Side-chain swaps in a minibinder against FlgN

The target was the FlgN protein from Desulfitobacterium, or possibly one domain of it. Its modelled binding site spread across several helices and nearby loops, mixing hydrophobic patches with acidic and basic side chains.

Target sequence: MPEIKQLNENLQQQAALYQELKQYAQKKQQALLRNDLQEIEATTIREEQLLLEATRLEKERLLWTERAARYLGKAPETITLKELAERFPELTDVRAELENVVMNLKEVNELNNQLLKQAMKVTNLTVSIMTAQPNGSTYNRPGEKENESKTVRFLDRSI

The starting design was a minibinder of 64 residues in three helices.

Starting sequence: SMRELLERILRRRGRRRESDDDDAIIAQAEDVVDEAQAAIRSFDIDSPDAERSLARFLRALVVV

Backbone model:
Amino acid sequence: MPEIKQLNENLQQQAALYQELKQYAQKKQQALLRNDLQEIEATTIREEQLLLEATRLEKERLLWTERAARYLGKAPETITLKELAERFPELTDVRAELENVVMNLKEVNELNNQLLKQAMKVTNLTVSIMTAQPNGSTYNRPGEKENESKTVRFLDRSI
Amino acid sequence: SMRELLERILRRRGRRRESDDDDAIIAQAEDVVDEAQAAIRSFDIDSPDAERSLARFLRALVVV
């Protein structure tokens, strides 16, 4: 079945793109450890660009998968990549590659999400300490912006 | 600034800031991160429902 060659090539492209996503996720992890907000944003923009391409590849994969399912006499919504690789051994290597890179992406992103949540908690603690200051004093000299000098209700920073 | 990052997280997910309260903004952002983590954990490339699960997985990879 010639469409299996097209499916295999599509899956190879997805695996390569997921490896690229992993590389940016690893760069983002380093940026999170350094609290480098500019680099966090830059890597996120790159990941978003790759996600657009991944979405395009996935739409194409679904078309090739539907044709393979009809060739096998199966409903497209019931067929799995495991079944396709069992019926068409040409897909075995790319399926193994995809499983591996998806597992690696899960690991990197789980740690990145934990680091982000940790950074959120540190930020929240810092704000809470500032707002709990006993004097409630906003006591800084002229040179503040007009809005800040009018905002006595929120914090009452009379020093 | 972490506050600016949190607001970008909410905006990228199409969520409006529900309050000016910093604790509420942080809670909303944590919910977004938790939803992303659940989508990442539940994804199975061999699932018959992979199409909808894959889209959620891909979006979850870029939560920040």

Nothing here was measured, and all structures and binding effects are computed predictions. Each candidate was built from the template, meaning the best design up to that point, and compared with it.

Lysine in place of Gln37, on the binder's second helix, was disfavored by the calculation. The glutamine had rested against target Glu110 and hydrogen-bonded to target Asn113, whereas the lysine only grazed Asn113. A positive charge might seem suited to a nearby glutamate, but no salt bridge formed, and the longer side chain probably fitted less well.

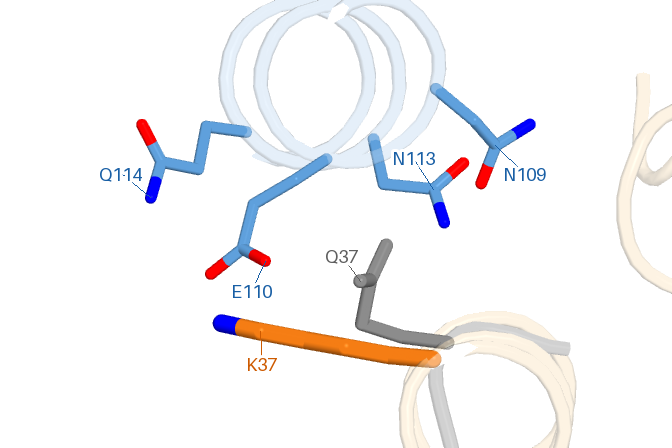
Lysine (orange) in place of binder Gln37 (gray), with target Asn109, Glu110, Asn113 and Gln114 in blue. These views use one predicted model apiece and draw its polar contacts as dashes; the description keeps to bonds found in a majority of the models.

Arginine in place of Pro48, in the loop before the third helix, made no appreciable difference in silico. Proline had lain against target Thr78 and Thr80. Arginine kept the Thr80 contact and hydrogen-bonded to the Thr78 backbone, while binder Gln37 lost its bond to target Asn113. The template stayed as it was.

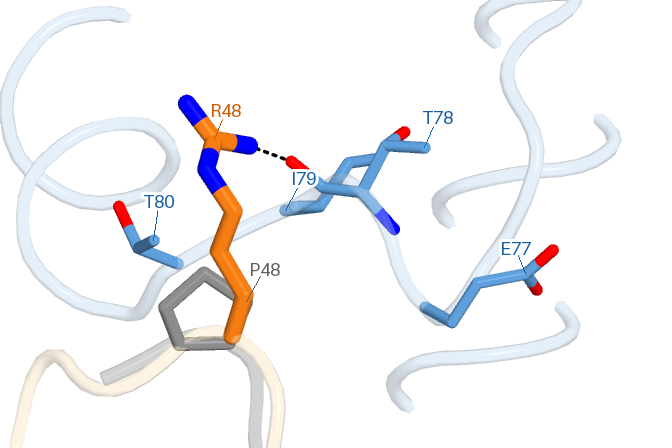
Arginine in place of binder Pro48, with target Glu77, Thr78, Ile79 and Thr80.

A candidate with glutamate in place of Leu5 and leucine in place of Arg8, both on the first helix, underperformed in silico. Leu5 had lightly touched target Leu37, Ile40 and Leu116, and Arg8 had formed a salt bridge with target Glu41. The new glutamate met Leu37 but brought a negative charge near Glu41, and the new leucine touched Glu41 without pairing with its charge. Trading attraction for repulsion is a plausible cause, though the swaps were not tested separately.

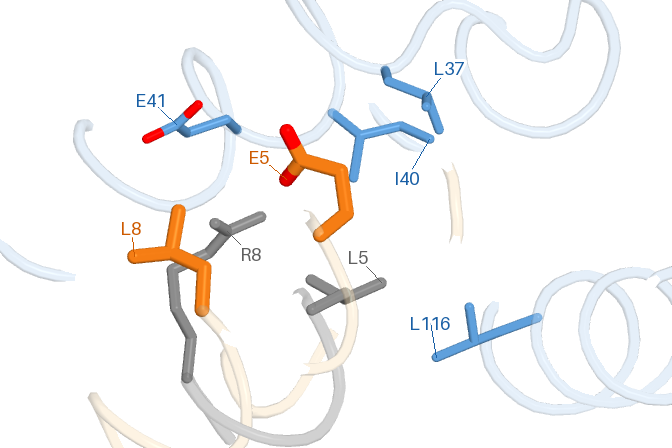
Glutamate and leucine in place of binder Leu5 and Arg8, with target Leu37, Ile40, Glu41 and Leu116.

Glutamine in place of Met2, together with lysine in place of Leu61, was computed to be unfavorable. At the start of the first helix, glutamine gave up methionine's contact with target Ala119 and added a hydrogen bond to target Thr123. On the third helix, Leu61 had sat against target Leu105 and Asn109; lysine kept Asn109, lost Leu105 and formed a salt bridge with target Glu47. The new polar bonds may not have repaid the lost hydrophobic contact, since polar groups must shed water to enter an interface.

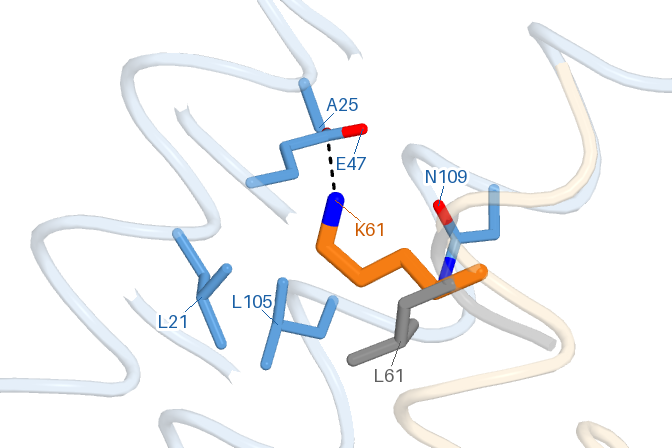
Lysine in place of binder Leu61, with target Leu21, Ala25, Glu47, Leu105 and Asn109.

With threonine in place of Leu54, on the third helix, the candidate outperformed the template in silico. Leucine had simply leaned on target Glu58, while threonine both touched it and hydrogen-bonded to it. A small side chain with a hydroxyl is likely a better neighbor for a carboxylate than a purely hydrocarbon one. Elsewhere, binder Ile40 and Ile45 gained contact with target Asn109 and Val102, respectively, and binder Gln37 lost its bond to target Asn113. Thr54 was carried forward.

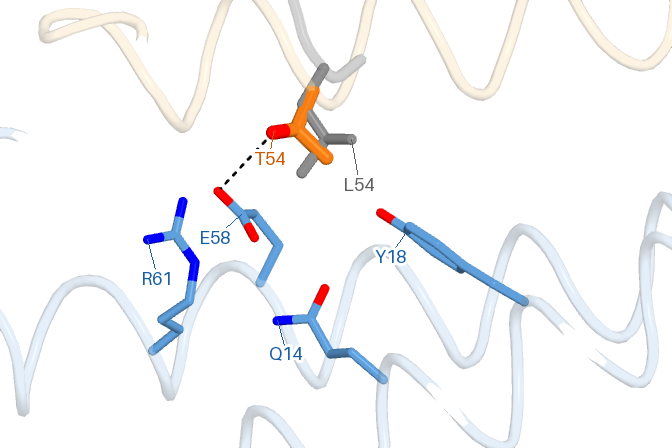
Threonine in place of binder Leu54, with target Gln14, Tyr18, Glu58 and Arg61.

Glycine in place of Met2 was computed to be roughly neutral. Methionine's contacts with target Ala119 and Thr123 dwindled to a faint touch on Thr123, but binder Leu5 now reached target Leu37 and binder Ile9 reached target Leu116. The rest of the first helix may have compensated. The template kept its methionine.

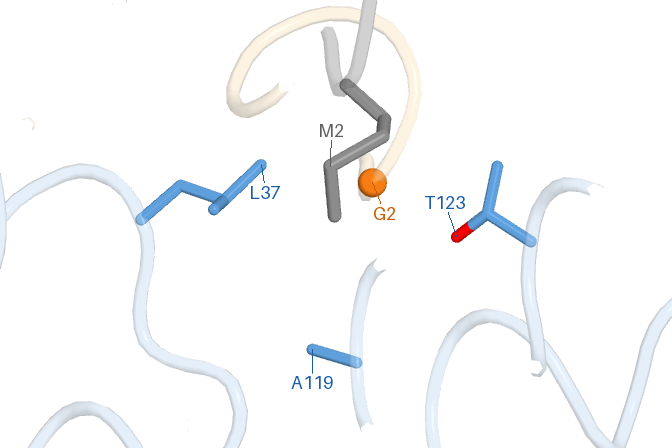
Glycine in place of binder Met2, with target Leu37, Ala119 and Thr123.

Serine in place of Ile45, in the loop after the second helix, was disfavored by the calculation. Isoleucine had nestled against target Leu98, Glu99 and Val102, and serine scarcely reached Glu99. A small polar residue presumably could not cover this largely hydrophobic patch. A new backbone hydrogen bond from binder Val64 to target Thr44 did not rescue the candidate.

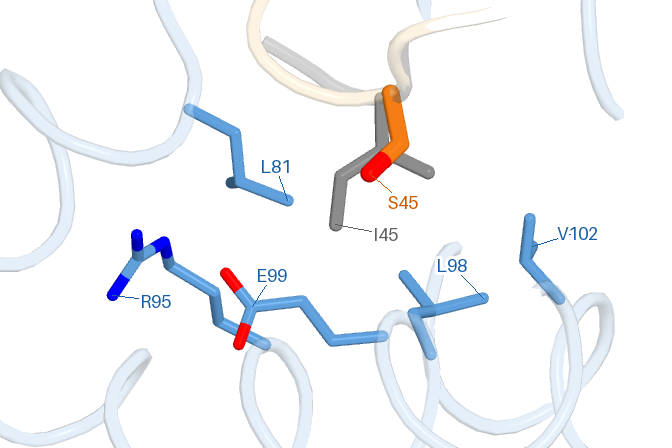
Serine in place of binder Ile45, with target Leu81, Arg95, Leu98, Glu99 and Val102.

Histidine in place of Met2 and alanine in place of Leu6 were jointly favored by the calculation. Histidine lay against target Met120, away from methionine's partners Ala119 and Thr123, while alanine kept only a trace of leucine's contact with Met120. Binder Leu5 settled against target Leu37, Leu116 and Ala119, and binder Ile26 left target Asn124. Less bulk at position 6 may have let the helix seat differently, but neither swap can be credited alone. Both entered the template.

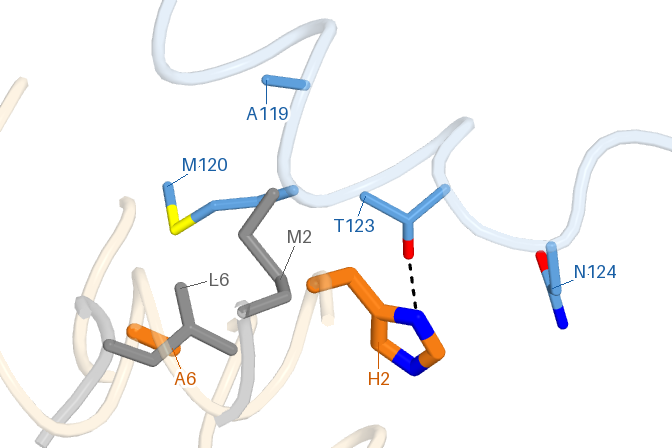
Histidine and alanine in place of binder Met2 and Leu6, with the old binder laid onto the new pose beside target Ala119, Met120, Thr123 and Asn124.

Valine in place of Glu4, with asparagine in place of Val62, left the prediction essentially unchanged. On the first helix, valine retained little of glutamate's contact with target Leu37. In the binder's tail, Val62 had touched target Thr44, Glu47 and Leu51; asparagine kept Leu51 and hydrogen-bonded to target Lys28. Gains and losses may have balanced, and neither swap was kept.

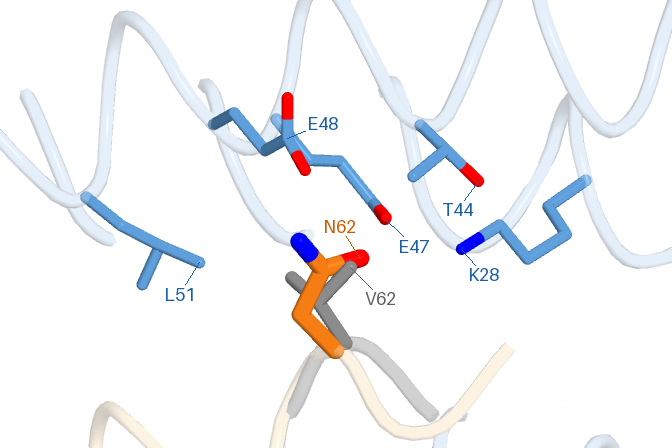
Asparagine in place of binder Val62, with target Lys28, Thr44, Glu47, Glu48 and Leu51.

The candidate carrying methionine in place of Leu5 and tyrosine in place of Asp46 underperformed in silico. Methionine held on to target Leu37 and Leu116 and exchanged Ala119 for Met120. In the binder's loop, Asp46 had made a salt bridge with target Arg95 and a hydrogen bond to the backbone of target Lys82. Tyrosine lost those bonds, although it spread over target Leu81, Lys82, Arg95 and Glu99 and hydrogen-bonded to Arg95 and Glu99. The compact charge pair may have been worth more than the broader contact, or the methionine may have fitted poorly.

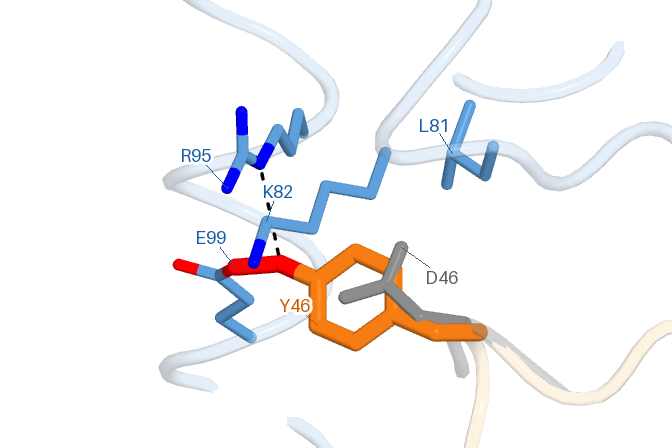
Tyrosine in place of binder Asp46, with target Leu81, Lys82, Arg95 and Glu99.

Isoleucine in place of both Ala29 and Val64 was computed to be unfavorable. On the second helix, Ile29 made less contact with target Met120 than alanine had. At the binder's end, Ile64 kept valine's contacts with target Lys28, Ile40 and Leu116 and added Leu32. The first helix also changed partners: binder His2 met target Asn35 and Leu37, while binder Leu5 left target Leu37, Leu116 and Ala119 for Met120. The added bulk may have displaced that helix.

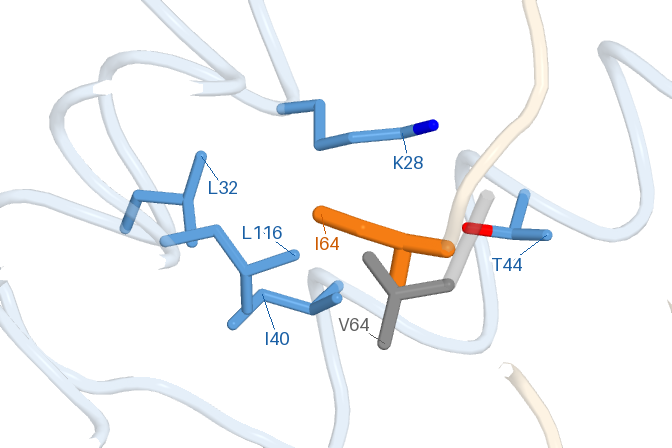
Isoleucine in place of binder Val64, with target Lys28, Leu32, Ile40, Thr44 and Leu116.

Glycine in place of His2, combined with valine in place of Ile9, was computed to be favorable. Both old side chains had touched target Met120. Glycine only skimmed that area, and valine kept just the contact with target Leu116. Meanwhile binder Ala6, Arg12 and Glu30 gained contact with target Met120, Thr44 and Lys117, respectively. Smaller residues on the first helix perhaps allowed a closer fit, though the share of each swap is unknown. This candidate became the template.

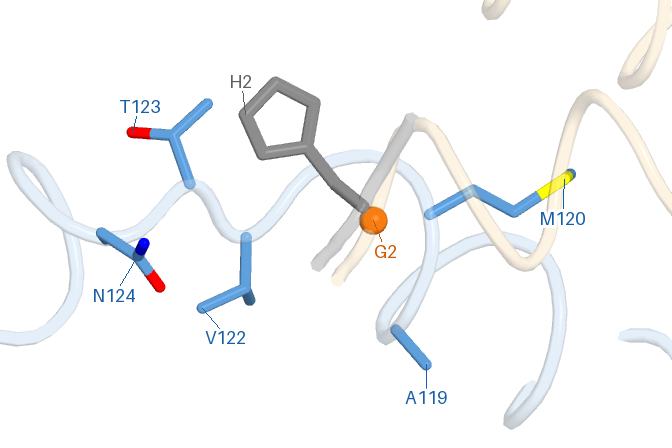
Glycine in place of binder His2, with target Ala119, Met120, Val122, Thr123 and Asn124.

Leucine in place of Val62 was neither favored nor disfavored by the calculation. Like valine, it touched target Glu47 and Leu51, but it traded Thr44 for Glu48. Binder Asp49 and Glu51 gained backbone hydrogen bonds to the target, while binder Val64 lost its bond to target Thr44. The position appeared tolerant, and valine stayed.

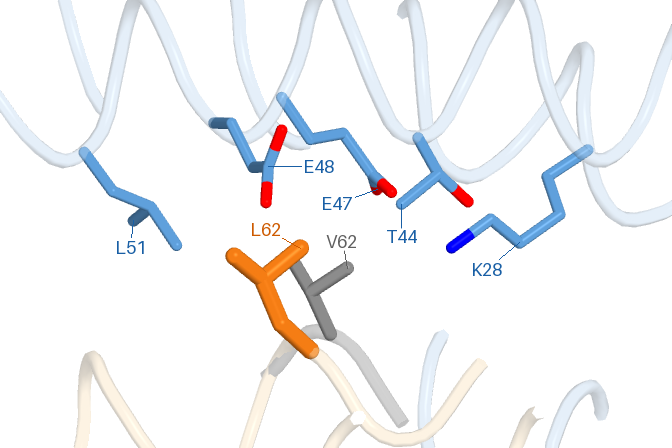
Leucine in place of binder Val62, with target Lys28, Thr44, Glu47, Glu48 and Leu51.

Phenylalanine in place of Leu61 performed on a par with the template in silico. Leucine had touched target Leu105, and the ring additionally reached target Leu21, Ala25, Leu51 and Asn109, with a backbone hydrogen bond to Asn109. However, binder Glu4 and Arg8 lost their hold on target Leu37, and binder Arg12 left target Thr44. Filling the pocket more fully may have been offset along the first helix. The swap was not kept.

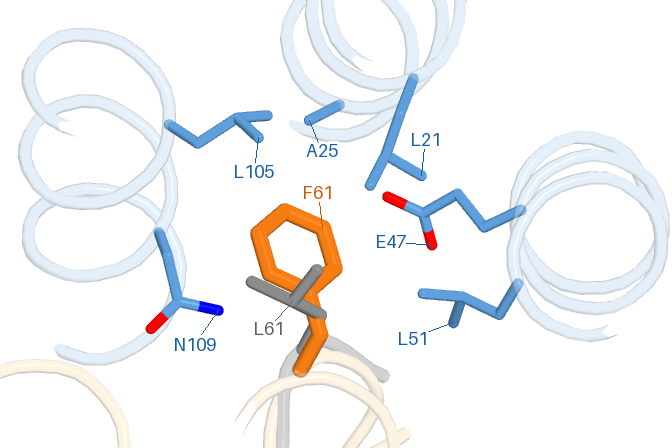
Phenylalanine in place of binder Leu61, with target Leu21, Ala25, Leu51, Leu105 and Asn109.

With leucine in place of Ala50, on the third helix, the computed outcome hardly moved. Alanine had been at the edge of contact with target Glu58 and Arg61. Leucine lay against Arg61, but binder Thr54 lost its hydrogen bond to target Glu58 and binder Ile45 drew away from target Val102, possibly cancelling any gain. Alanine was retained.

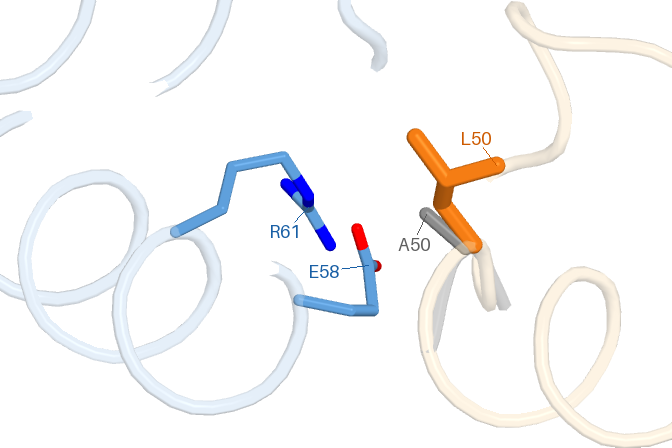
Leucine in place of binder Ala50, with target Glu58 and Arg61.

Glutamine in place of Phe43, alongside glutamate in place of Asp46, was strongly disfavored by the calculation. In the template's loop, Phe43 had covered target Val102 and made a backbone hydrogen bond to target Lys106, while Asp46 held target Lys82 and Arg95. The candidate could not be placed reliably on the target, so its contacts are unknown. Removing the ring, lengthening the acid, or both may have undone an important anchor.

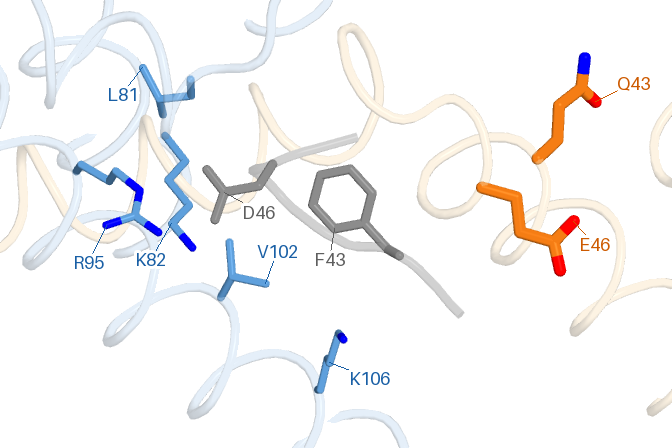
Glutamine and glutamate in place of binder Phe43 and Asp46, with the candidate laid onto the template's pose beside target Lys82, Arg95, Val102 and Lys106.

Isoleucine in place of Ala50 and arginine in place of Glu51 together underperformed in silico. Both original residues had made only marginal contact, whereas the isoleucine met target Arg61 and the arginine met target Leu62. Farther away, binder Arg8 and Gln37 lost their hydrogen bonds to target Leu37 and Asn113, and binder Val62 left target Thr44. The new local contacts do not explain the result, though a positive charge near target Lys59 and Arg61 may have been unwelcome.

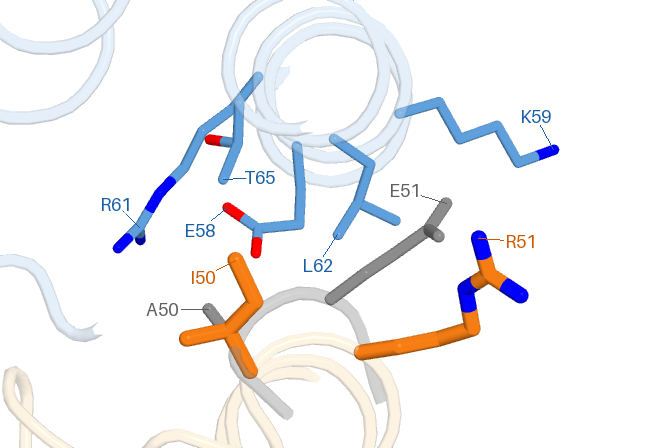
Isoleucine and arginine in place of binder Ala50 and Glu51, with target Glu58, Lys59, Arg61, Leu62 and Thr65.

Leucine in place of Ala6, paired with threonine in place of Leu61, was computed to be highly unfavorable. Alanine had fitted against target Met120, but leucine only brushed Met120 and Leu116. Binder Val9 gained contact with target Met120 as binder Ile26 lost it, and binder Arg8 and Arg12 lost interactions with target Leu37 and Thr44. Threonine still touched target Leu105 and added a hydrogen bond to target Asn109. Crowding under the first helix and a small polar residue in a hydrophobic pocket could both have contributed.

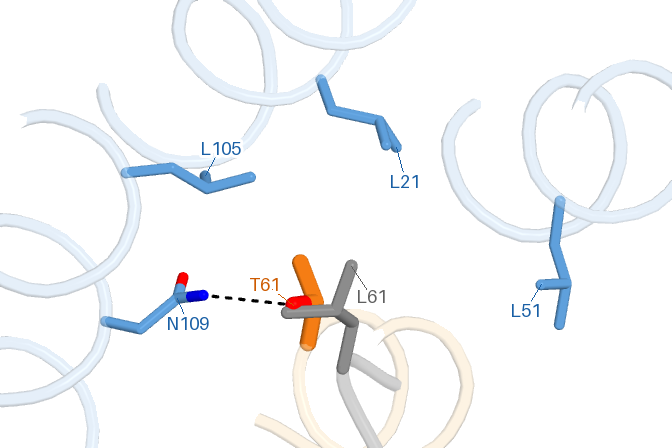
Threonine in place of binder Leu61, with target Leu21, Leu51, Leu105 and Asn109.

The best design overall carried glycine in place of Met2, alanine in place of Leu6, valine in place of Ile9 and threonine in place of Leu54. It outperformed the starting design in silico by a wide margin, and its interface was predicted with confidence.

Final sequence: SGRELAERVLRRRGRRRESDDDDAIIAQAEDVVDEAQAAIRSFDIDSPDAERSTARFLRALVVV

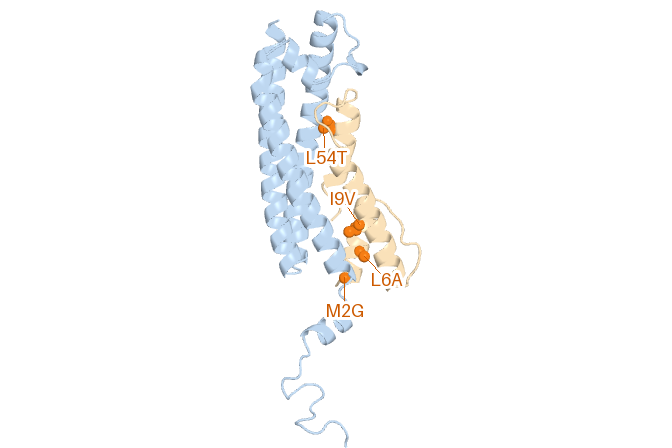
The whole final complex, with the target in pale blue, the binder in pale orange and the side chains that differ from the start as orange spheres.

The predictions favor a binder whose loop presents hydrophobic Phe43 and Ile45 to the patch around target Leu98 and Val102, with a short acid, Asp46, beside target Arg95. Of these, only Ile45 was tested alone. On the binder's third helix, they favor a small hydrogen-bond donor at position 54 facing target Glu58, and leucine or phenylalanine at position 61 facing target Leu105. On the second helix, glutamine was preferred to lysine at position 37. Binder Leu58 against target Tyr18 and Leu51, and the salt bridges from binder Glu30, Asp34 and Arg41 to target Lys121, Lys117 and Glu110, were part of the modelled interface but were never varied.

Along the binder's first helix, the predictions favor small residues at positions 2, 6 and 9, Leu5 against target Leu37 and Leu116, and arginines facing target Glu41 and Glu48, although this evidence came mostly from paired swaps. Binder positions 48, 50 and 62 accepted other residues without predicted gain. The calculations argue against a small polar residue at binder position 45 and, less certainly because the swaps came in pairs, against polar residues at 43 or 61, larger ones at 46, arginine at 51, an acid near target Glu41 and added bulk near target Met120.